Mutation notes on a minibinder for a Planococcus alpha/beta hydrolase

The target was an alpha/beta hydrolase from Planococcus, or possibly one domain of it.

Target sequence: MKLIRGDVLGYRGITVPYNFIRNSGKAKTLAIFFPGAGYKTTSPLFHFTEEVYLNRVYDVLCVDYRYVDKEYDDFTNEELDQAVKVDAAAVLDKFFLDAQYDEYYIVGKSLGTIAMSLEVKKRRFEKAKLIWLTPLINQPGVLDAMIDSPHRALCFIGDQDRYYSEENYRKLEANPNLATKLYPGLNHSLEYGDRPVDSIGMLQNIIADIDKF

Starting binder sequence: MSKFKFDDALFERKAYLYALAYVQGKKAEADAILKRMGASMKDVKEYFGYDSKNDRKDLKAIIERYREKNG

This is the structural model for those sequences.
């Protein structure tokens, strides 16, 4: 198992880091992770999902942009939307110069689901398995990508998530390839805001579902 | 529902920068930050659960919470 760190120049020439974990050098499957703006690939949902995939002898690629860093303080919402799209594409374009896999998993959370919504449409990922964590379903680009997707996919979202709406969620339920799970009481971190022990139990349930997928 | 498009961490970072500019008397900078957020002072205060009649006090509390959380 070997950790390889890299970077690329992204939107407006700002450096975007990535971390690649090569399991055995013979892995047939790659899992790609698109984090939130501040919910990192080391945060609990990603950490345990990465471990699930490493135990399956998959390779892991973490696209580790950080939009809470000072370089982005002057960006508008429109510029951040563009940045996450350009940055994710730049990392993947560089990475795939030297790599090819038989199968792909793509796991995105929050802001990362904006990039994910574009990447899943690419021919390379036509048969990828998808995990949508707290997707920004208030964004037409994300919502439509999920509704129209032929991919086998999971979706995890709480009914206290500020980007959740019943109307948009019902549209997701119409996609037979997307298994959605709506969690009463969970927020945008898939946690109860004031019940940490119960939130660990919900994390266990979510990771167990990911492990079966 | 929140008017901020993306992510709680991103909203909190921008709200911190706004509150800091406001408290420092940098009105033009504070106004520019709100415009980039697509938000109002009311939106920022409501996000954190503040509704006192003292805007400066509420915004100072936002600064203190952010620094405590993010070092």
């Amino acid at each position: 198992m070997k950790l390889i760190r890299g970077d690329v120049l992204g939107y407006r020439g700002i450096t975007v880091p990535y971390n690649f974990i090569r399991n055995s050098g013979k892995a047939k499957t790659l899992a790609i992770f698109f984090p939130g703006a501040g919910y990192k690939t080391t945060s609990p949902l990603f950490h345990f999902t990465e471990e699930v995939y490493l135990n399956r002898v998959y390779d892991v690629l973490c696209v580790d942009y950080r939009y809470v860093d000072k370089e982005y303080d002057d960006f508008t919402n429109e510029e951040l939307d563009q940045a996450v799209k350009v940055d994710a594409a730049a990392v993947l374009d560089k990475f795939f110069l030297d790599a090819q896999y038989d199968e792909y998993y793509i796991v995105g959370k929050s802001l990362g689901t904006i990039a994910m919504s574009l990447e899943v449409k690419k021919r390379r990922f036509e048969k990828a398995k998808l995990i949508w964590l707290t997707p920004l379903i208030n964004q037409p680009g994300v919502l439509d990508a999920m509704i129209d997707s032929p991919h086998r996919a999971l979706c995890f979202i709480g009914d206290q998530d500020r980007y959740y709406s019943e109307e948009n969620y019902r549209k997701l339920e119409a996609n037979p390839n997307l298994a959605t799970k709506l969690y009463p009481g969970l927020n945008h971190s898939l946690e109860y805001g004031d019940r940490p022990v119960d939130s660990i139990g919900m994390l266990q349930n979510i990771i167990a579902d990911i492990d079966k997928f | 529902m929140s008017k901020f498009k993306f992510d709680d961490a991103l909203f909190e970072r921008k709200a911190y920068l706004y509150a800091l500019a406001y408290v420092q008397g940098k009105k033009a900078e504070a106004d520019a930050i709100l415009k980039r957020m697509g938000a109002s002072m009311k939106d920022v205060k409501e996000y954190f659960g503040y509704d006192s009649k003292n805007d400066r006090k509420d915004l100072k509390a936002i600064i203190e919470r952010y620094r405590e959380k993010n070092g």

All structures and binding outcomes described here were predicted by computation, and none was measured.

Variant 1. D8A+R13F+M37R was applied to the starting binder. Binder D8 and R13, in the first helix, had formed salt bridges with target R162 and D73, respectively, and the backbone of M37, in the second helix, had hydrogen-bonded to target N77. Judged against the start, the variant conferred greatly diminished predicted binding. It could not be placed reliably on the target, so its contacts were unknown. Removing charged partners for both R162 and D73 was a plausible cause, although M37R may also have contributed. The starting binder remained the current lead.

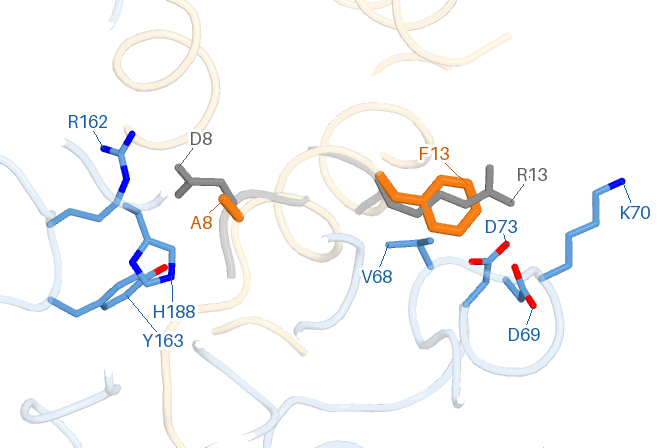
R13F and D8A laid onto the earlier pose near target D73 and R162, with old side chains in gray, new ones in orange and target residues in blue. Only one of the repeated predictions is pictured each time, with dashes for its possible hydrogen bonds; only those that persist from model to model count as bonds in the text.

Variant 2. R13Y+K14L changed neighbors in the binder's first helix. R13 had paired with target D73, and K14 had donated hydrogen bonds to the backbone of target Y72 and D73. The model predicted severely impaired binding and gave no dependable arrangement of the complex. Both mutations removed a positive charge facing an acidic stretch of the target, and leucine cannot donate a side-chain hydrogen bond, which may together explain the loss. Neither mutation was kept.

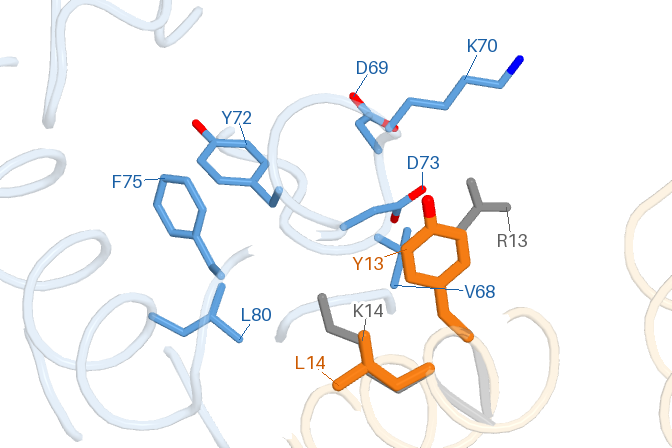
R13Y and K14L laid onto the earlier pose, near target Y72, D73 and F75.

Variant 3. L17Y+Y47D altered the binder's first and third helices, where L17 had rested against target D73 and Y47 against target R162. With these mutations, the complex was expected to be far less stable. The binder's position became uncertain. Aspartate might in principle have paired with R162, but it gave up the broad ring that had lain against that arginine, while tyrosine at 17 may have been too bulky. The two effects could not be separated, and the variant was dropped.

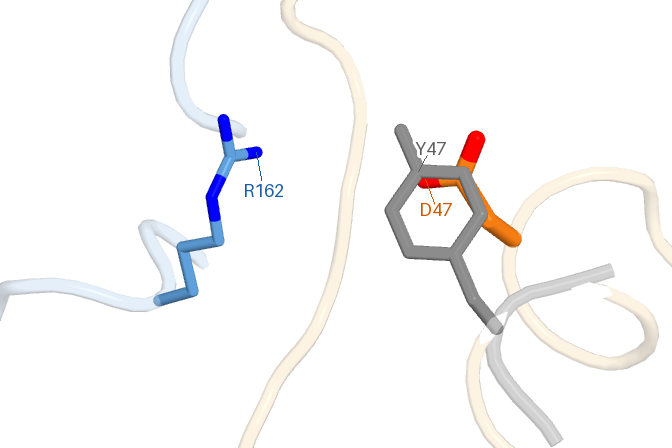
Y47D shown with target R162.

Variant 4. D8Q+K14M replaced the binder aspartate that paired with target R162 and the lysine that bonded to the backbone of target Y72 and D73. The model suggested that affinity was much lower than before, and no trustworthy binding geometry emerged. Glutamine and methionine are both neutral, so the likely cost was the loss of a salt bridge, of the lysine's hydrogen bonds, or of both. The current lead was unchanged.

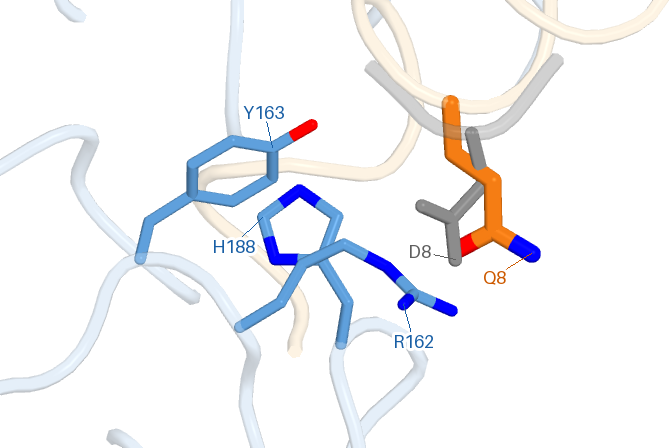
D8Q laid onto the earlier pose, near target R162, Y163 and H188.

Variant 5. D7N was a single mutation in the binder's N-terminal loop. D7 had lain against target A37 and hydrogen-bonded to its backbone and to target S110, while its own backbone bonded to target Y163. Relative to the current lead, D7N conferred diminished predicted binding, and the pose was too uncertain to read. Asparagine is nearly the same size as aspartate but is uncharged and exchanges an acceptor oxygen for a donor group. This suggested that the site favored the carboxylate itself, and D7 was retained.

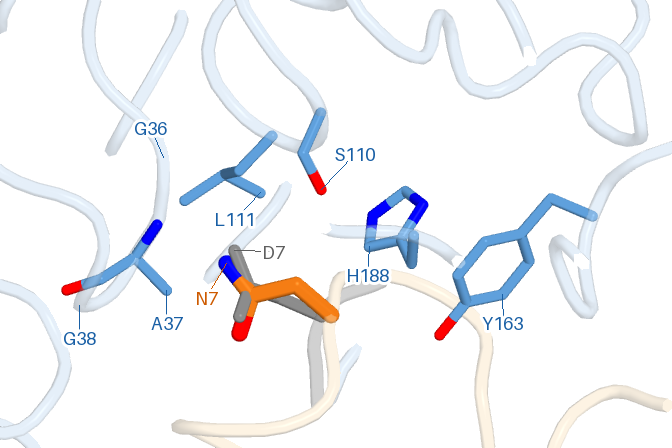
D7N among target G36, A37, G38 and S110.

Variant 6. F6M+D7Q+K14W touched both the loop and the first helix of the binder. F6 had been nestled among target N77, D81, L111, I114 and Q139, D7 had bonded to target A37 and S110, and K14 to the backbone of target Y72 and D73. Modelled binding was heavily impaired, with no reliable placement of the binder. The variant had lost an aromatic anchor, the carboxylate at 7 and the positive charge at 14, and any of these could have mattered. It was discarded.

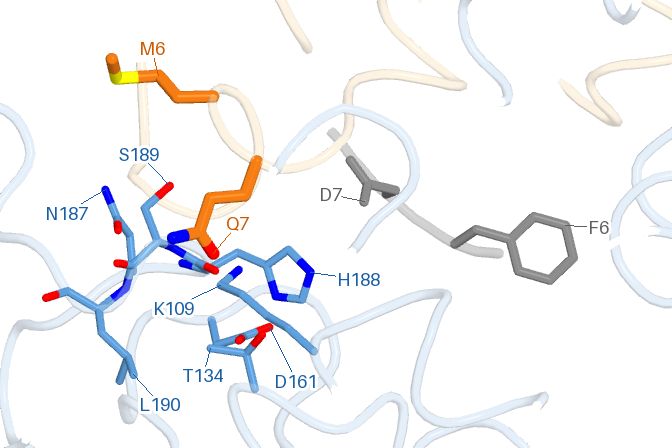
F6M and D7Q laid onto the earlier pose, near target D161, H188 and S189.

Variant 7. K14R exchanged one basic residue for another where the binder's lysine had bonded to the backbone of target Y72 and D73. Once the binder acquired K14R, the complex was predicted to be more stable. R14 hydrogen-bonded to the backbone of target Y72 and F75 and lay against D73. Nearby, binder A9 gained contact with target G38, and binder R13 with target V68. Arginine keeps the charge while spreading its donors over a wider, longer-reaching group, which probably suited this run of backbone carbonyls. This variant became the current lead.

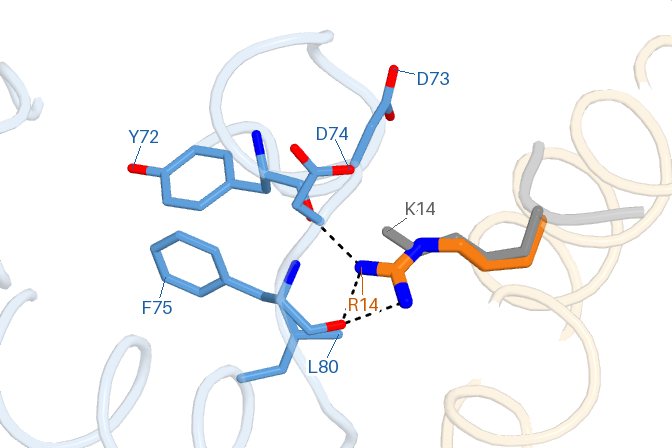
K14R beside target Y72, D73, D74 and F75.

Variant 8. D7W+R36N was made on the K14R binder. D7 had touched target A37 and S110 and bonded to the A37 backbone, and R36, in the second helix, had formed a salt bridge with target D74. The model put affinity lower than before. W7 lay against target L111, L136 and Y163, and N36 bonded to the backbone of target F75. Binder F6 lost target D81 and L111, and the K5 backbone lost its bond to target Q139. The tryptophan may have displaced F6, and the new contacts apparently did not make up for the charged ones surrendered. Neither mutation was carried forward.

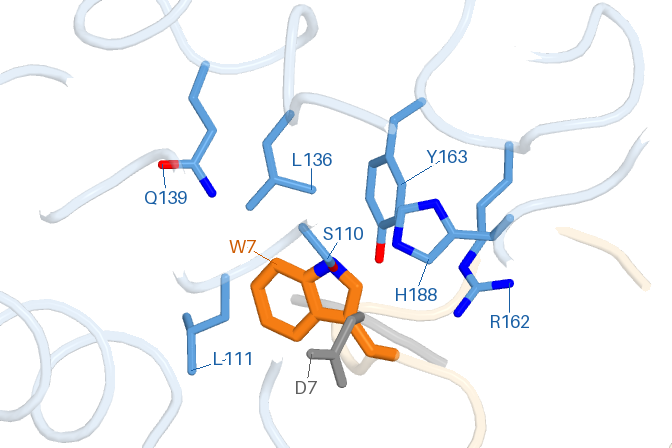
D7W near target S110, L111, L136 and Y163.

Variant 9. D8S shortened a binder residue that, in the current lead, had hydrogen-bonded to target Y163 and touched target H188. Against that lead, it conferred weaker predicted binding. S8 made no lasting contact. Binder D7 gained bonds to the backbone of target G38 and Y39, and L10 gained contact with target A37, but F6 lost target D81 and I114, and K5 lost its bond to target Q139. Serine probably lacked the reach and charge to engage the target around R162 and Y163, consistent with the earlier variants carrying alanine or glutamine here. D8 stayed.

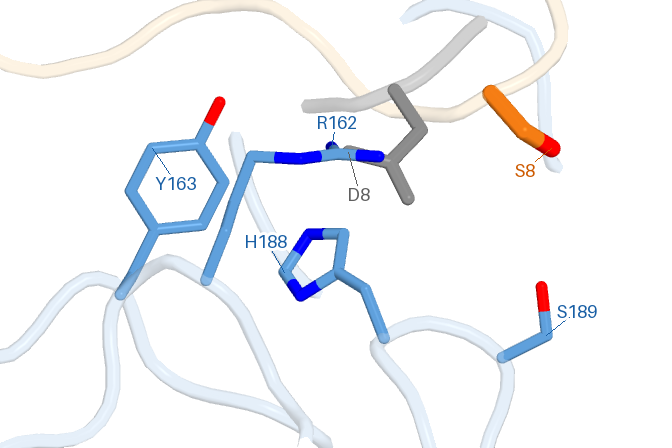
D8S near target R162, Y163 and H188.

Variant 10. F4L+K5Q changed the binder's N-terminal loop. F4 had only grazed target N138 and Y163, while K5 had touched target N77 and Q139 and bonded to Q139 through its backbone. The model predicted improved binding. L4 rested against target Y163 and made a backbone hydrogen bond to target N77, whereas Q5 only brushed Y163. Binder F6 gained backbone bonds to target S110 and H188 and contact with L136, though it left D81, and binder R14 lost target Y72 and D73. The loop seemed to have reseated with F6 better anchored, but neither mutation could be credited alone. Both entered the current lead.

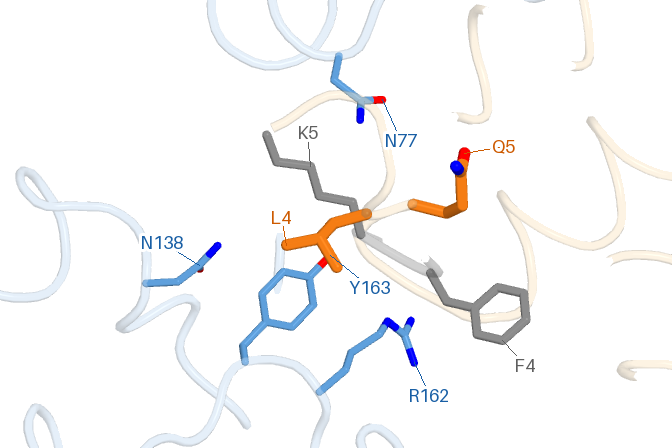
K5Q and F4L, with the old binder laid onto the new pose, near target N77, N138, R162 and Y163.

Variant 11. K45L+F48Y altered the binder's third helix at positions that had made no persistent contact with the target. With this pair, the complex was expected to be about as stable as before. L45 and Y48 also stayed clear of the target, which fitted the neutral result. The pair was not adopted.

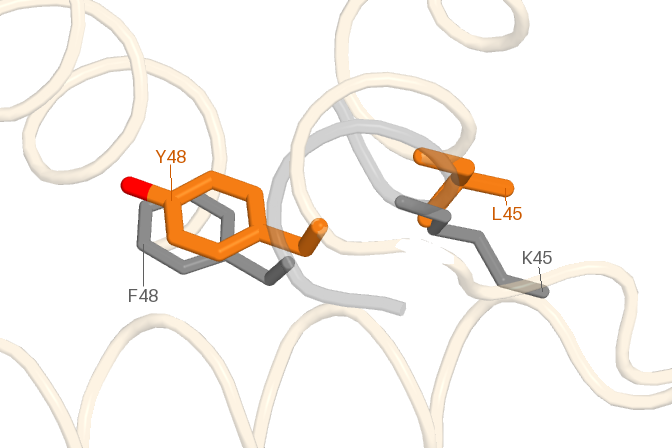
K45L and F48Y, with no target residue close enough to draw.

Variant 12. M1G+R14H changed the binder's first residue, which had no lasting target contact in the current lead, and R14, which had bonded to target N77 and the backbone of target F75. The model suggested much lower affinity. G1 made no contact, and H14 merely lay against target D73. Binder S2 gained a backbone bond to N77 and R36 bonded to the D73 backbone, but F6 lost target S110, L111 and L136. Histidine, shorter and mostly neutral, probably could not replace arginine's hydrogen bonds, although an effect of glycine on the loop was not excluded. The variant was set aside.

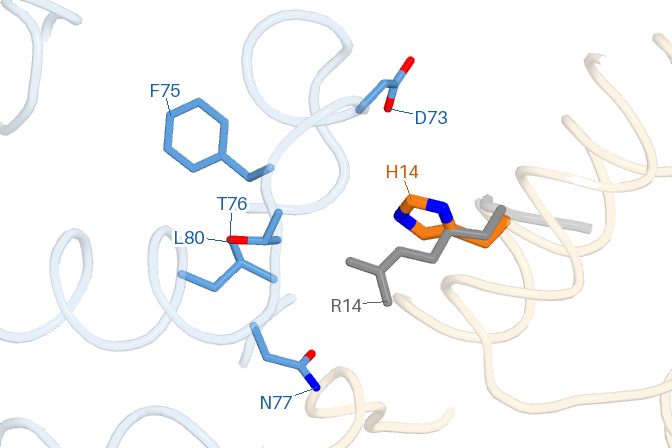
R14H near target D73, F75 and N77.

Variant 13. R56D reversed a charge in the binder's fourth helix, where R56 had no regular contact with the target. Compared with the current lead, it conferred diminished predicted binding. D56 made no contact either, and the only difference was that binder L4 now touched target Q139. The contacts did not explain the result, though an effect on the binder's fold or overall charge was possible. R56 was kept.

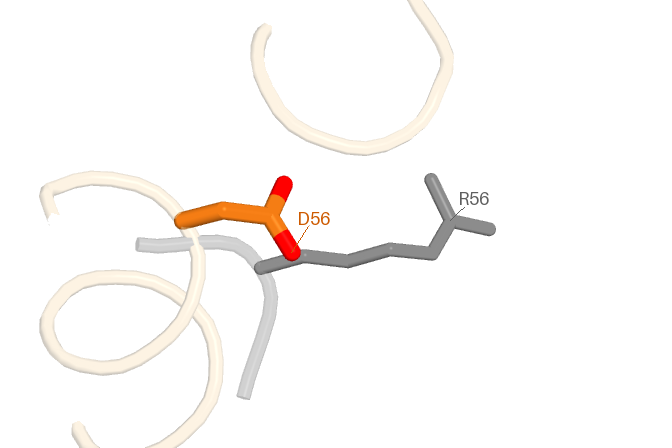
R56D, with no target residue close enough to draw.

Variant 14. L10A trimmed a first-helix residue of the binder that had sat against target A37 and L80. Computed binding was strongly impaired. A10 made only glancing contact with target A37 and V68. Binder F6 lost its backbone bond to target H188, and R14 its bond to target N77. New contacts, from binder D8 to target H188, R14 to the Y72 backbone and the M37 backbone to N77, did not compensate. Alanine most likely left a hydrophobic hollow unfilled and loosened the neighboring interactions. L10 was retained.

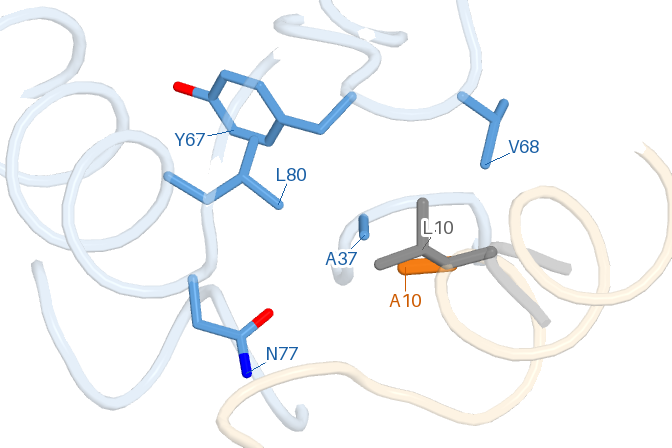
L10A near target A37, Y67, V68 and L80.

Variant 15. L4F+R13D restored the binder's original residue at 4 and reversed the charge at 13. L4 had touched target Y163 and bonded to N77 through its backbone, while R13 had paired with target D73, lain along V68 and bonded to the V68 backbone. The complex was predicted to be far less stable, and its geometry could not be established. Aspartate facing D73 would turn attraction into repulsion, a likely cause, though L4F may have added to the loss. The current lead stood.

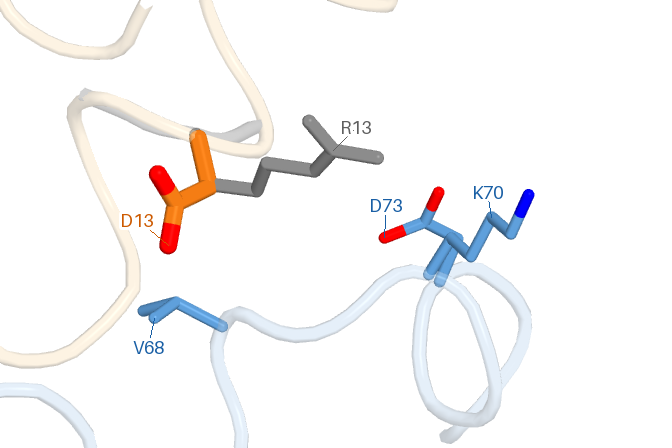
R13D laid onto the earlier pose, near target V68, K70 and D73.

Variant 16. L4F+K69L paired the same reversion with a mutation in the binder's fourth helix. L4 had engaged target N77 and Y163, and K69 had no sustained target contact. The model suggested that affinity was lower than before. F4 lay against target R162 and Y163, and its backbone bonded to Y163 in place of N77, while L69 remained away from the target. The larger ring may have shifted the loop unfavorably, but an indirect effect of K69L could not be ruled out. Neither was kept.

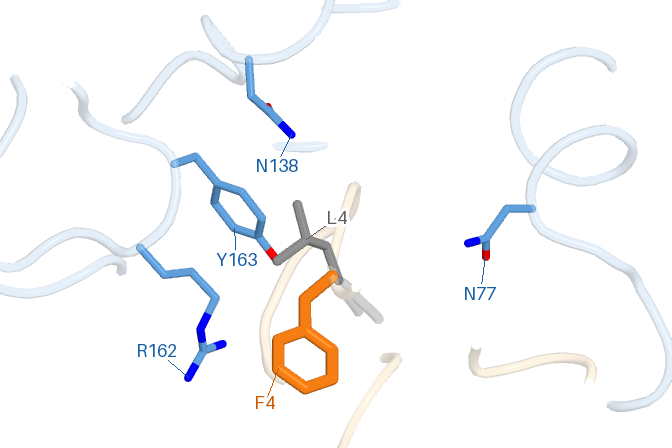
L4F near target N77, N138, R162 and Y163.

Variant 17. I33V+V44I+F48Y made conservative changes in the binder's second and third helices, at positions with no lasting target contact. Judged against the current lead, they conferred improved predicted binding. The new residues did not engage the target either, but binder R36 gained a hydrogen bond to the backbone of target D73. Adjusted packing within the binder may have positioned R36 better. F48Y had also appeared in the neutral variant 11, but no mutation here was tested alone, so the gain belonged to the set. All three joined the current lead.

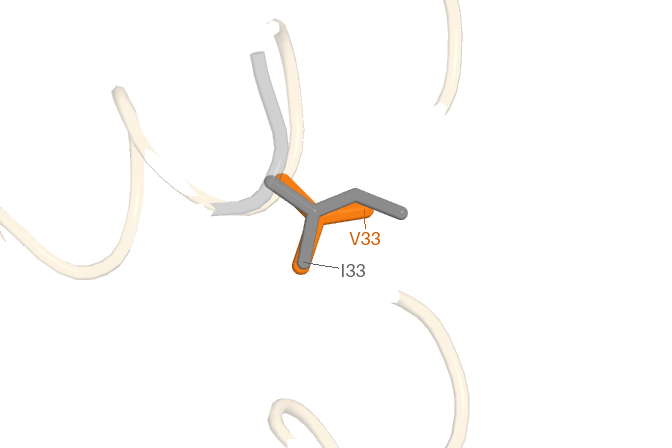
I33V, with no target residue close enough to draw.

Variant 18. Q5P changed a binder loop residue that had only lightly touched target N77 and Y163. The model predicted impaired binding. The P5 backbone bonded to Y163 and binder F6 gained target I114, but L4 lost Y163, D7 lost its bond to the backbone of target Y39, and L10 lost target V68. Proline restricts the backbone, and it probably pulled these neighbors out of position. Q5 was retained.

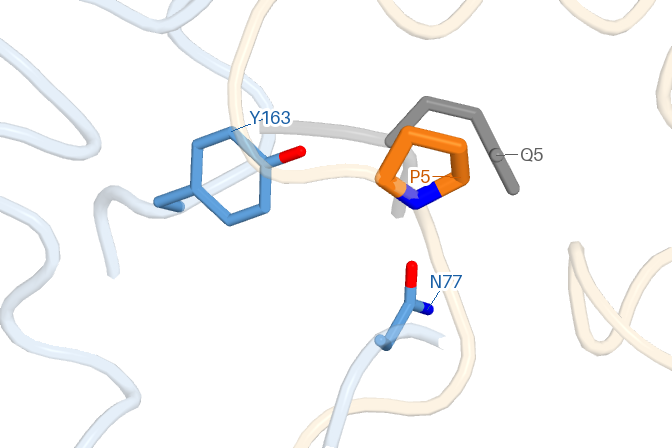
Q5P near target N77 and Y163.

The best design overall was variant 17, which carried F4L+K5Q+K14R+I33V+V44I+F48Y relative to the start. Its predicted binding was far better than that of the starting binder, and its interface was modelled with confidence.

Final binder sequence: MSKLQFDDALFERRAYLYALAYVQGKKAEADAVLKRMGASMKDIKEYYGYDSKNDRKDLKAIIERYREKNG

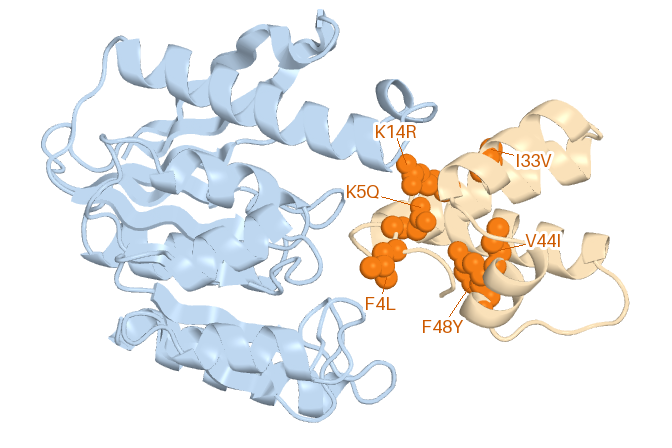
The whole final complex, with the target in pale blue, the binder in pale orange and side chains that differ from the start as orange spheres.

For this target, the predictions favored an interface carried by the binder's N-terminal loop and first helix, with a hydrophobic center. Binder F6 lay among target N77, L80, L111 and L136, its backbone bonded to S110, Y163 and H188, although it was never mutated alone. Position 10 called for a sizeable aliphatic side chain such as leucine against target A37, V68 and L80. Leucine at 4, beside target R162 and Y163, was favored together with glutamine at 5.

Around that center, the predictions favored matched charges and hydrogen bonds to the target's backbone. Aspartate suited binder position 7, against the backbone of target A37, G38 and Y39, and position 8, opposite target R162. Arginine suited position 13, paired with target D73, and outperformed lysine at 14, where it reached target F75 and N77. Binder L17 and R36 added support at target D73 and D74. The changes to avoid, on these predictions, were neutralizing D7 or D8, shrinking L10, placing proline at 5 and, on the evidence of combined mutations, removing the positive charge at 13 or 14. Positions away from the target also needed care: conservative changes at 33, 44 and 48 were favored as a group, whereas charge reversal at 56 was not.